# Editing an antibody against a bacterial KTSC domain

An arginine stands on a strand of this bacterial KTSC domain-containing protein, with a glutamate nearby. The same sheet carries a run of small residues, mostly alanine, and is bordered by helix and loops. The binder was an antibody Fv, edited one candidate at a time, with each candidate compared against the parent, the best design so far. All structures and binding outcomes here came from a model, and none was measured.

Target: MHGLDSLSLAAAGYDAREKELTLAFRHGGIYRYFGVPRRAYRALMRAESKGQFFTGQIRGHYRFEKLDSP

Starting antibody: VH: EVQLVESGGDLVKPGGSLKLSCAASGFTVSSKIMSWVRQTPDKRLEWVATIFAGGGRTYYPDTVKGRFTISRDNAKNTLYLQMSSLKSEDTAMYYCTRVWVSTTNLALVIAYWGQGTSVTVSS VL: NIMMTQSPSSLAVSAGEKVTMNCKSSQSLVGDNGKNKYLAWYQQKPGQSPKLLIYWVSNRYSGVPDRFTGSGSGTDFTLTISSVQTEDLAVYYCHQGIIYSPWTFGGGTKLEIK

Co-folded model of the target and the binder:
């Protein structure tokens, strides 16, 4: 899990109308996750460890695309 | 050197269709976020469509959603805007643009603009 | 949608004078990382396409003279030209560029040189 610790979030944004979560990672890439309920976004933003929350609750739970290559 | 050259602007009647092209050079169009922005006769700028790198997900404002389609042809390194059900409100100069986005704050800016192609929708 | 309001709509000044123009957003442009970076300024000279002038509120794009200064936070932003040159004749547009939201432009400020 050492690579995940280096992938900490640099920024997050949410579109409630489209249910889209956009995440930027410090070591690469901007990713958009689809069908993400607002409660999941709020839980991510309140999490003590956003990296651990992402790994446990977001990654693998929602369809996603990479939007841009750093 | 990055260059964006639009073509295909024309005079069309309301309800008509038109396909705009943007020939890109100096970069691979599929590797960047590309967008169309239009400038109406009163000089206002309006975002029209975006296609993202990689998987090519597309986004549109409500004013054109369902009528306009952004696409690309990677073999020709060309961006397109297919417009249908055209209205007089669609009269504008259409700019092909390349977008840059910050990985630290998710801010985007329009780094490159083409010269534009003119679309007039009139009876 | 985030509404962007520019003022004044036009102004005329003599070369060498200082110019300040304003941009106001209907919602705060502070990102979830606490940074207020979503605002950019574009310059459109007569007969030309817009060109990027200022990004992230206050950063000059490559080749932009240091007489151009962007500032502001929250909902209130300014573009200042410290000593206007004749080649600065243009319309200036502010723009909010939030990747996860529809992006919008201000109506423009036309700068004329007397």
């Amino acid at each position: 899990m050492h690579g995940l610790d280096s992938l900490s979030l640099a920024a997050a944004g949410y579109d409630a109308r489209e249910k889209e979560l956009t995440l930027a990672f410090r070591h690469g890439g901007i990713y958009r996750y689809f069908g993400v309920p607002r409660r999941a976004y709020r839980a991510l933003m309140r999490a003590e460890s956003k990296g651990q929350f992402f790994t446990g609750q977001i990654r693998g739970h929602y369809r996603f695309e990479k939007l841009d290559s750093p | 050197e990055v260059q964006l050259v639009e073509s295909g602007g024309d005079l069309v009647k309301p309800g008509g269709s038109l396909k705009l092209s943007c020939a890109a050079s100096g970069f691979t169009v599929s590797s960047k976020i590309m967008s169309w922005v239009r400038q109406t006769p009163d000089k206002r700028l309006e975002w029209v469509a975006t296609i993202f790198a990689g998987g090519g997900r597309t986004y549109y404002p409500d004013t054109v959603k369902g009528r306009f389609t952004i696409s690309r042809d990677n073999a020709k390194n060309t961006l397109y805007l297919q417009m249908s059900s055209l209205k007089s409100e669609d009269t504008a100069m259409y700019y092909c643009t390349r977008v840059w986005v910050s990985t630290t704050n998710l801010a985007l800016v329009i780094a490159y603009w083409g010269q534009g192609t003119s679309v007039t929708v009139s009876s | 949608n985030i509404m962007m309001t520019q003022s004044p709509s036009s102004l005329a000044v003599s070369a060498g004078e200082k110019v300040t123009m304003n941009c106001k957003s209907s919602q705060s442009l502070v990102g979830d990382n606490g940074k207020n970076k979503y605002l950019a300024w574009y310059q459109q000279k007569p007969g030309q396409s817009p060109k990027l002038l200022i990004y992230w509120v206050s950063n000059r794009y490559s080749g932009v003279p240091d007489r151009f200064t962007g500032s502001g936070s929250g909902t209130d932003f300014t573009l200042t030209i410290s000593s206007v040159q004749t080649e600065d004749l243009a319309v200036y547009y502010c723009h909010q560029g939030i990747i996860y939201s529809p992006w919008t432009f201000g109506g423009g400020t036309k700068l004329e040189i007397k």

Numbering runs sequentially along each chain, not by an antibody scheme. Antibody residues are marked heavy or light, and all others belong to the target.

In the starting model, heavy CDR-H2 faced target E20, R32 and L67, while CDR-H3 covered the alanines and I30. Light CDR-L1 reached Y41, and CDR-L3 lay against G13.

## 1. Heavy T103→V + heavy T104→E + light D32→E

In CDR-H3, heavy T103 rested on target I30 and heavy T104 grazed A10 and A11. Light D32, in CDR-L1, hydrogen-bonded to Y41. Relative to the parent, predicted binding was essentially unchanged, and the edits were not kept. Each new side chain repeated its predecessor's contacts, so the interface apparently had little to gain or lose.

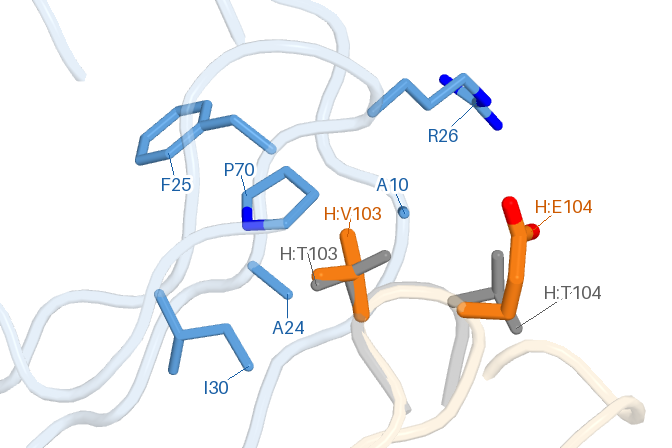
Heavy T103→V + T104→E near target A10, R26 and I30, with old side chains gray, new ones orange and target residues blue. Here and below, any dashes link polar atoms that lie close in one sampled model; only those that persist from model to model count as bonds in the text.

## 2. Light N33→M

Light N33, in CDR-L1, only brushed target A10. The modelled interaction gained strength, and this candidate became the parent. Methionine spread over L9, A10, A11, A12 and K50. A longer, flexible, nonpolar side chain probably covered a greasy patch that the short, polar asparagine had left exposed.

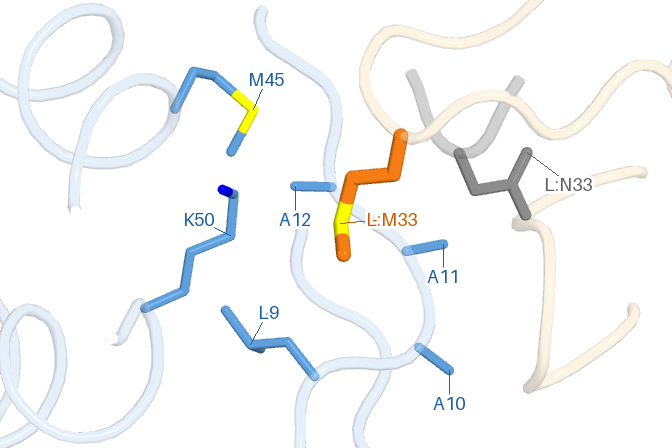
Light N33→M with target L9, A10, A11, A12, M45 and K50.

## 3. Heavy Y59→F

Heavy Y59, in CDR-H2, lay against target E20 and R32 and hydrogen-bonded to both. Predicted affinity fell, so the tyrosine stayed. Phenylalanine, which lacks only the hydroxyl, made neither bond and hardly reached R32. Light I99 also lost its backbone hydrogen bond to R32, and heavy R57 came close to that like charge. The hydroxyl seemed to organize this charged cluster.

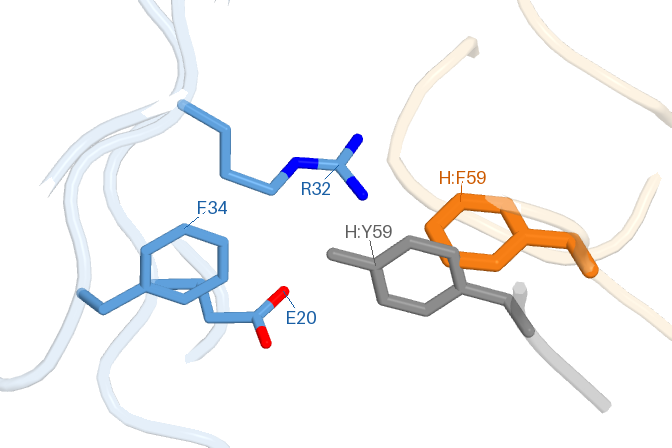
Heavy Y59→F beside target E20, R32 and F34.

## 4. Light Y100→L

Light Y100, in CDR-L3, sat on target G13. Computed binding deteriorated, and the edit was dropped. Leucine touched G13, Y14 and T22, but heavy R57, D62 and K65 lost their salt bridges to E65, R17 and E18. Extra local contact may not have repaid a disturbance elsewhere.

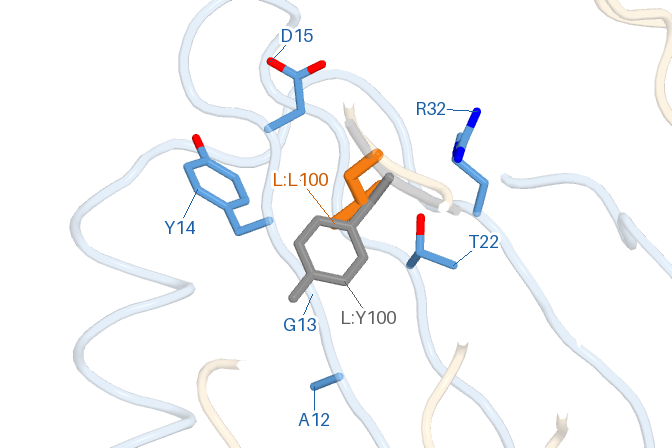
Light Y100→L near target G13, Y14, D15 and T22.

## 5. Heavy Y59→M + heavy T104→F + heavy L106→G

Heavy Y59 bonded to target E20 and R32, heavy T104 skimmed A10 and A11, and heavy L106 in CDR-H3 covered A11, A12, T22, A24 and I30. The predicted interaction lost much of its strength, and the parent stood. The model could not place this candidate reliably. Removing both a hydrogen-bonding ring and a broad hydrophobic contact was plausibly costly, but no single edit could be blamed.

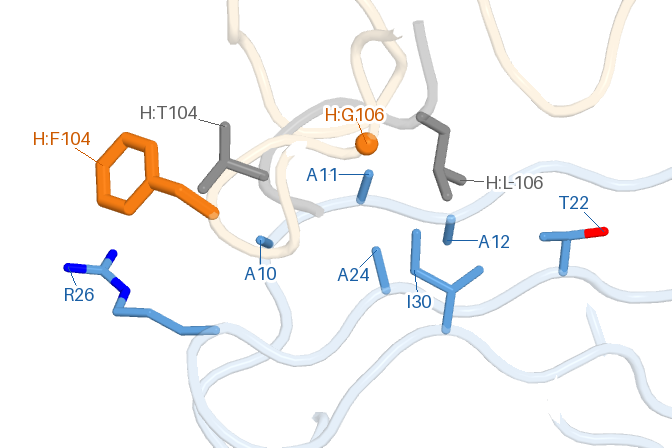
Heavy L106→G + T104→F near target A11, A12, T22, A24 and I30.

## 6. Heavy F52→W

Heavy F52, in CDR-H2, leaned on target L67. Predicted affinity rose, and the tryptophan was carried forward. It kept L67 and added R32, perhaps because a broad indole ring suits an arginine's flat, charged end.

The neighbours shifted too. Light I99 met T22, and light Y100 reached D15 and hydrogen-bonded to E20. Heavy Y59 gave up its packing against E20 and R32, and heavy R57 its salt bridge to E65.

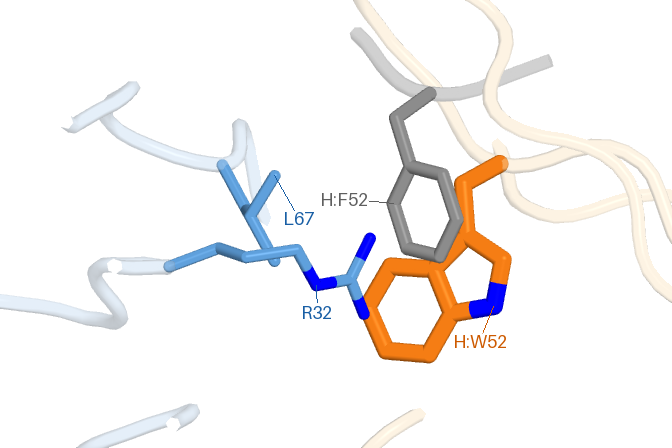
Heavy F52→W with target R32 and L67.

## 7. Heavy G54→S

Heavy G54, in CDR-H2, had no consistent contact with the target. Modelled binding weakened, so glycine was retained. Serine just grazed E65, and light Y100 lost its packing against E20. These small changes explained little, though the loop may need a backbone shape that glycine adopts more easily.

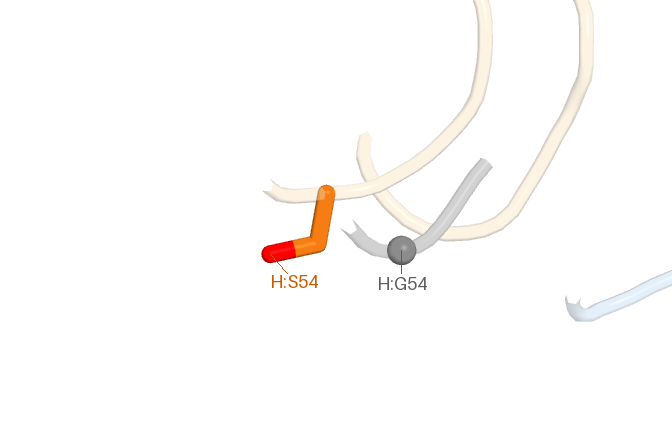
Heavy G54→S, with no target residue close enough to be drawn.

## 8. Heavy R57→E

Heavy R57, in CDR-H2, formed salt bridges with target E18 and E20 and lay against F34. The computed interaction was far weaker than the parent's, and the edit was discarded. No dependable binding pose emerged. Reversing the charge beside those glutamates most likely turned attraction into repulsion.

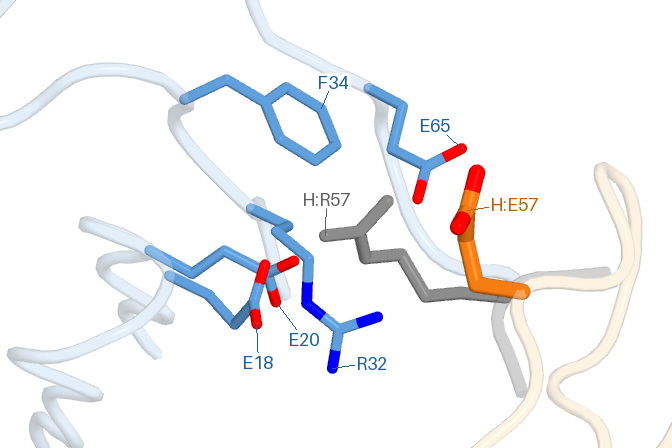
Heavy R57→E, laid onto the parent's pose, near target E18, E20 and F34.

## 9. Heavy W52→D

Heavy W52 spanned target R32 and L67. Predicted affinity dropped, and tryptophan remained. Aspartate did form a salt bridge with R32 and still touched L67, but light Y100 lost Y14, D15 and its hydrogen bond to E20. An ion pair must pay for shedding water, and this one apparently could not replace the large ring.

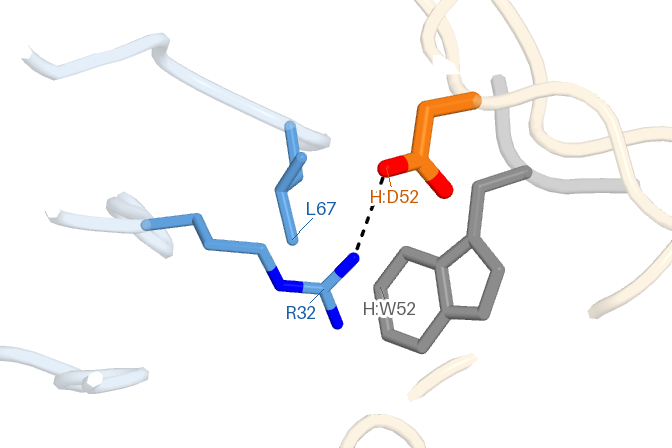
Heavy W52→D with target R32 and L67.

## 10. Heavy K32→H

Heavy K32, in CDR-H1, touched target P70, the chain's last residue. Binding was predicted to deteriorate, leaving the parent in place. Histidine made no lasting contact, possibly because it lacks lysine's reach. Despite some gains elsewhere, heavy W52 also lost R32, and heavy Y59 its hydrogen bond to E20.

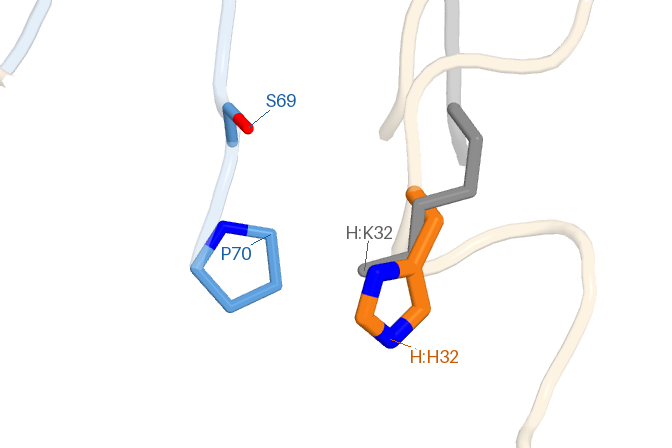
Heavy K32→H near target S69 and P70.

## 11. Heavy V101→A

Heavy V101, in CDR-H3, nestled against target I30 and P70. The modelled interaction lost strength, so valine was kept. Alanine scarcely reached either residue, suggesting that valine's branched side chain had filled useful space between these nonpolar partners.

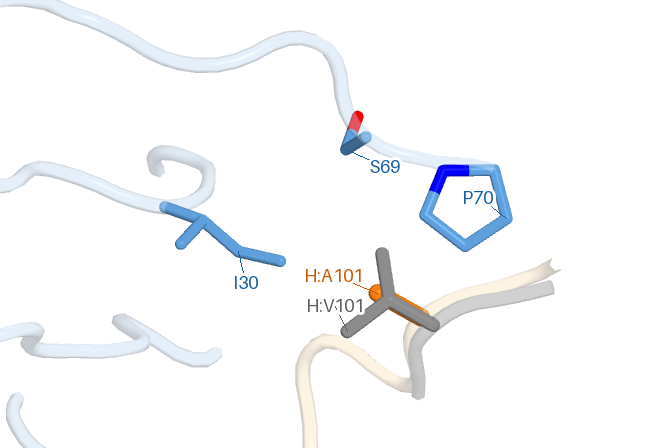
Heavy V101→A near target I30, S69 and P70.

## 12. Heavy T103→V + heavy T104→S + light Y100→N

Heavy T103 touched target I30, and heavy T104 brushed A10 and A11. Light Y100 by now lay across G13, Y14, D15, E20 and T22, hydrogen-bonding to E20, T22 and R32. Expected affinity fell, and none of the edits was adopted.

The heavy-chain contacts at the edited positions were unchanged. Asparagine kept G13, Y14, D15 and the bond to T22, but not the bonds to E20 and R32. Its shorter reach was the likeliest cause, although this candidate did not isolate it.

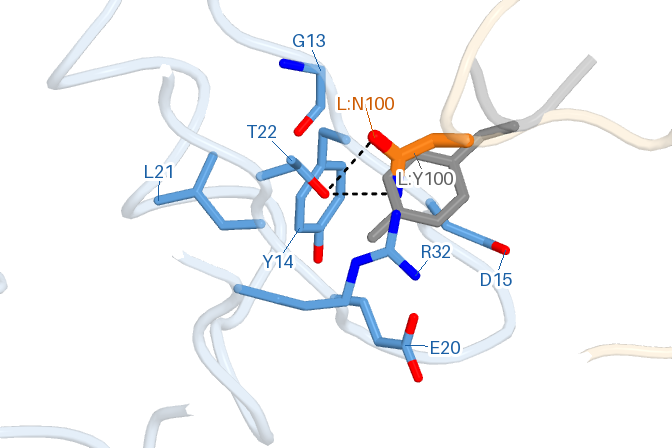
Light Y100→N near target G13, Y14, D15, E20, T22 and R32.

## 13. Heavy W52→Y

The indole of heavy W52 contacted target R32 and L67. Computed binding deteriorated sharply, and the parent was retained. Tyrosine touched the same residues, and heavy G55 even gained a backbone hydrogen bond to E65. The contacts did not explain the loss. With phenylalanine also ranking below tryptophan, an aromatic ring alone appeared insufficient.

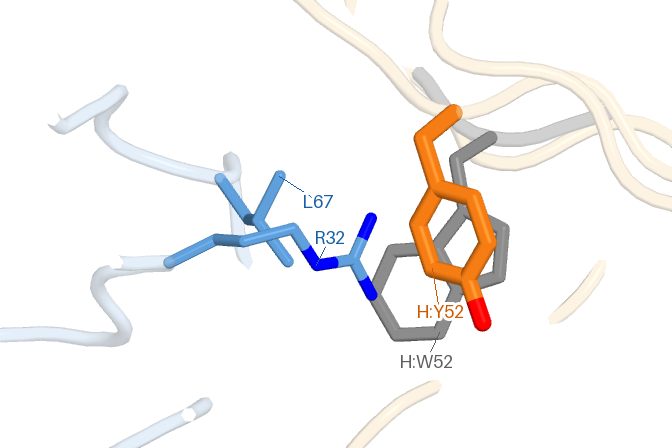
Heavy W52→Y with target R32 and L67.

## 14. Heavy Y59→H

Heavy Y59 linked target E20 and R32 through hydrogen bonds. The predicted interaction weakened greatly, so tyrosine stayed. Histidine bonded only to R32, while heavy W52 lost R32 and light Y100 lost Y14 and D15. Like phenylalanine, histidine failed to engage E20, which suggested that the position needed both tyrosine's length and its hydroxyl.

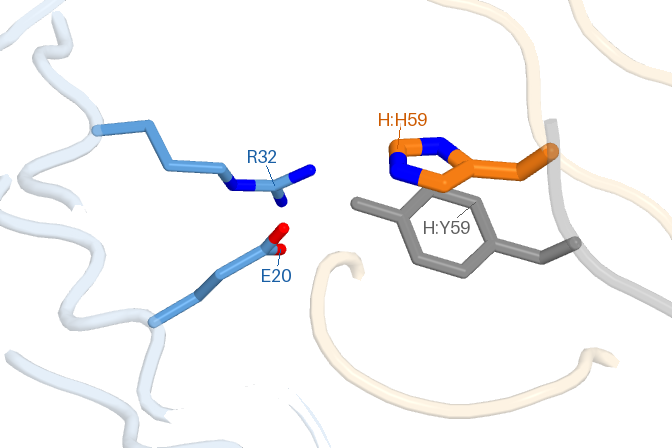
Heavy Y59→H with target E20 and R32.

## 15. Light D32→E + light M33→F + light K35→A

All three positions lay in CDR-L1. Light D32 hydrogen-bonded to target Y41 and touched M45, light M33 covered L9, A10, A11, M45 and K50, and light K35 grazed A10. Predicted affinity rose, and the three edits entered the parent together.

Phenylalanine held methionine's contacts and added L4 and A12. Glutamate only skimmed Y41, alanine made no regular contact, and heavy D62 gained a salt bridge to R17. Wider nonpolar coverage was a plausible explanation, but the credit could not be assigned to one edit.

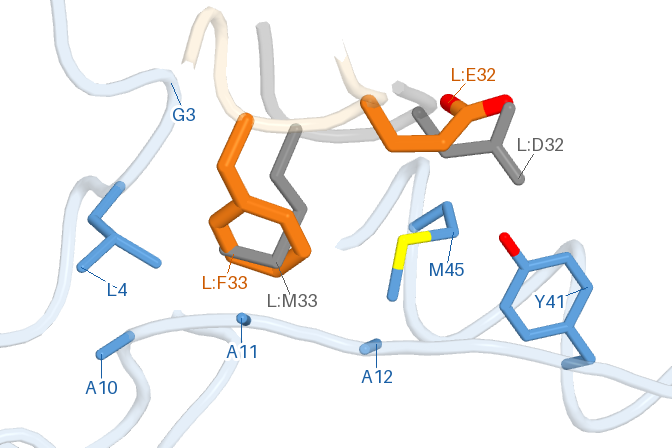
Light M33→F + D32→E near target L4, A10, A11, A12, Y41 and M45.

## 16. Light F33→W

Light F33 filled the patch formed by target L4, L9, A10, A11, A12, M45 and K50. Modelled binding declined, and phenylalanine was kept. Tryptophan lost L4, L9 and A10, although light E32 gained a hydrogen bond to Y41. The patch seemed to welcome nonpolar bulk only up to a limit of size or shape.

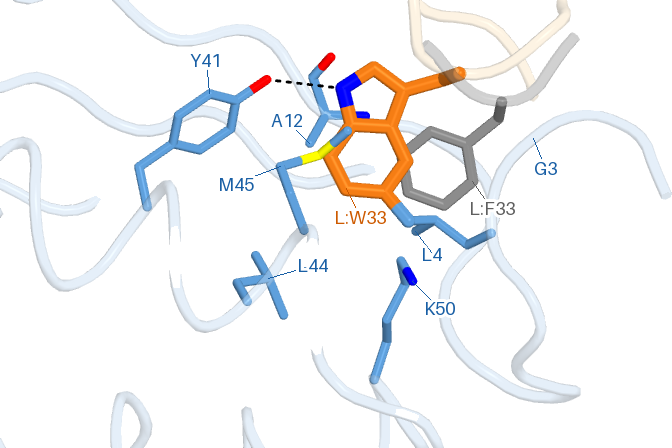
Light F33→W near target L4, A12, Y41, M45 and K50.

## 17. Light Y100→L

This edit from candidate 4 was now made in a parent whose light Y100 stretched along target G13 to D15 and bonded to E20, T22 and R32. The computed interaction lost a great deal of strength, and tyrosine remained. Leucine kept only G13 and Y14 and could offer no side-chain hydrogen bond. The penalty was larger than before, probably because tyrosine was doing more in this parent.

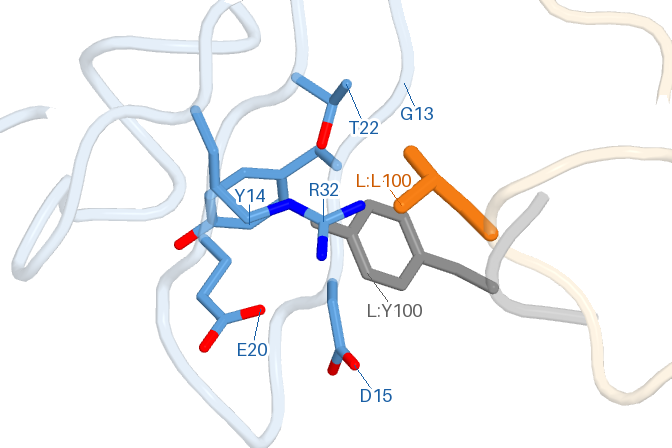
Light Y100→L near target G13, Y14, D15, E20, T22 and R32.

## 18. Heavy S102→G

Heavy S102, in CDR-H3, made only glancing contact with target I30. Predicted affinity rose, and the edit was kept. Glycine was just as marginal a contact, while heavy W100 lost P70 and heavy T103 lost I30. The contacts did not account for the gain, though extra backbone freedom may have eased the loop.

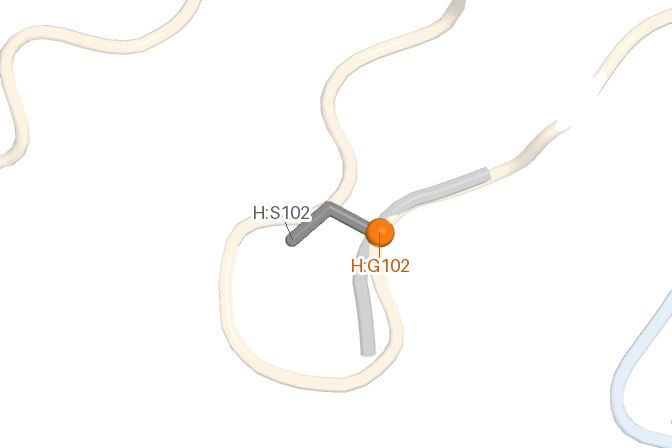
Heavy S102→G, with no target residue near enough to be drawn.

## The final design and what the target wants

Candidate 18 was the best overall. It carried heavy F52→W + S102→G and light D32→E + N33→F + K35→A. It was predicted to bind far better than the start, with a confidently modelled interface.

Final antibody: VH: EVQLVESGGDLVKPGGSLKLSCAASGFTVSSKIMSWVRQTPDKRLEWVATIWAGGGRTYYPDTVKGRFTISRDNAKNTLYLQMSSLKSEDTAMYYCTRVWVGTTNLALVIAYWGQGTSVTVSS VL: NIMMTQSPSSLAVSAGEKVTMNCKSSQSLVGEFGANKYLAWYQQKPGQSPKLLIYWVSNRYSGVPDRFTGSGSGTDFTLTISSVQTEDLAVYYCHQGIIYSPWTFGGGTKLEIK

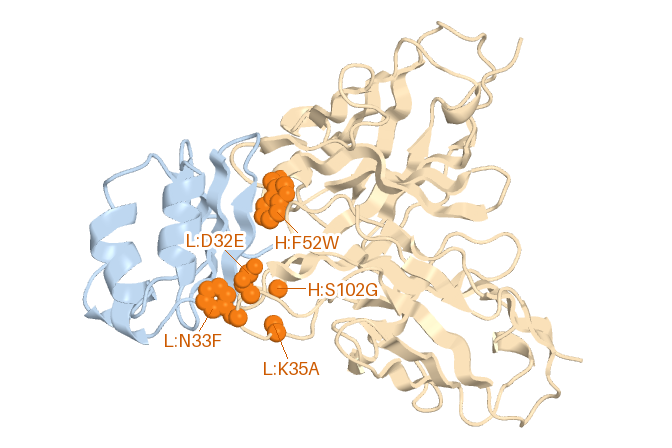
The final complex, with the target pale blue, the antibody pale orange and side chains that differ from the start shown as orange spheres.

Around target E20 and R32, the predictions favored tyrosines at heavy 59 and light 100, each hydrogen-bonding to both residues. They also favored a positive arginine at heavy 57, paired with E20, and tryptophan at heavy 52, spanning R32 and L67.

On the nonpolar surface, they favored methionine or phenylalanine at light 33, over target L9 to A12, M45 and K50. Valine suited heavy 101 beside I30, and lysine suited heavy 32 beside P70. Leucine at heavy 106 covered the sheet, though it was never edited alone. Glycine was preferred to serine at heavy 54 and 102.

The predictions argued against shortening either tyrosine or removing its hydroxyl, placing an acid at heavy 57, trading the heavy 52 tryptophan for a smaller residue, trimming heavy 101, or enlarging light 33 to tryptophan.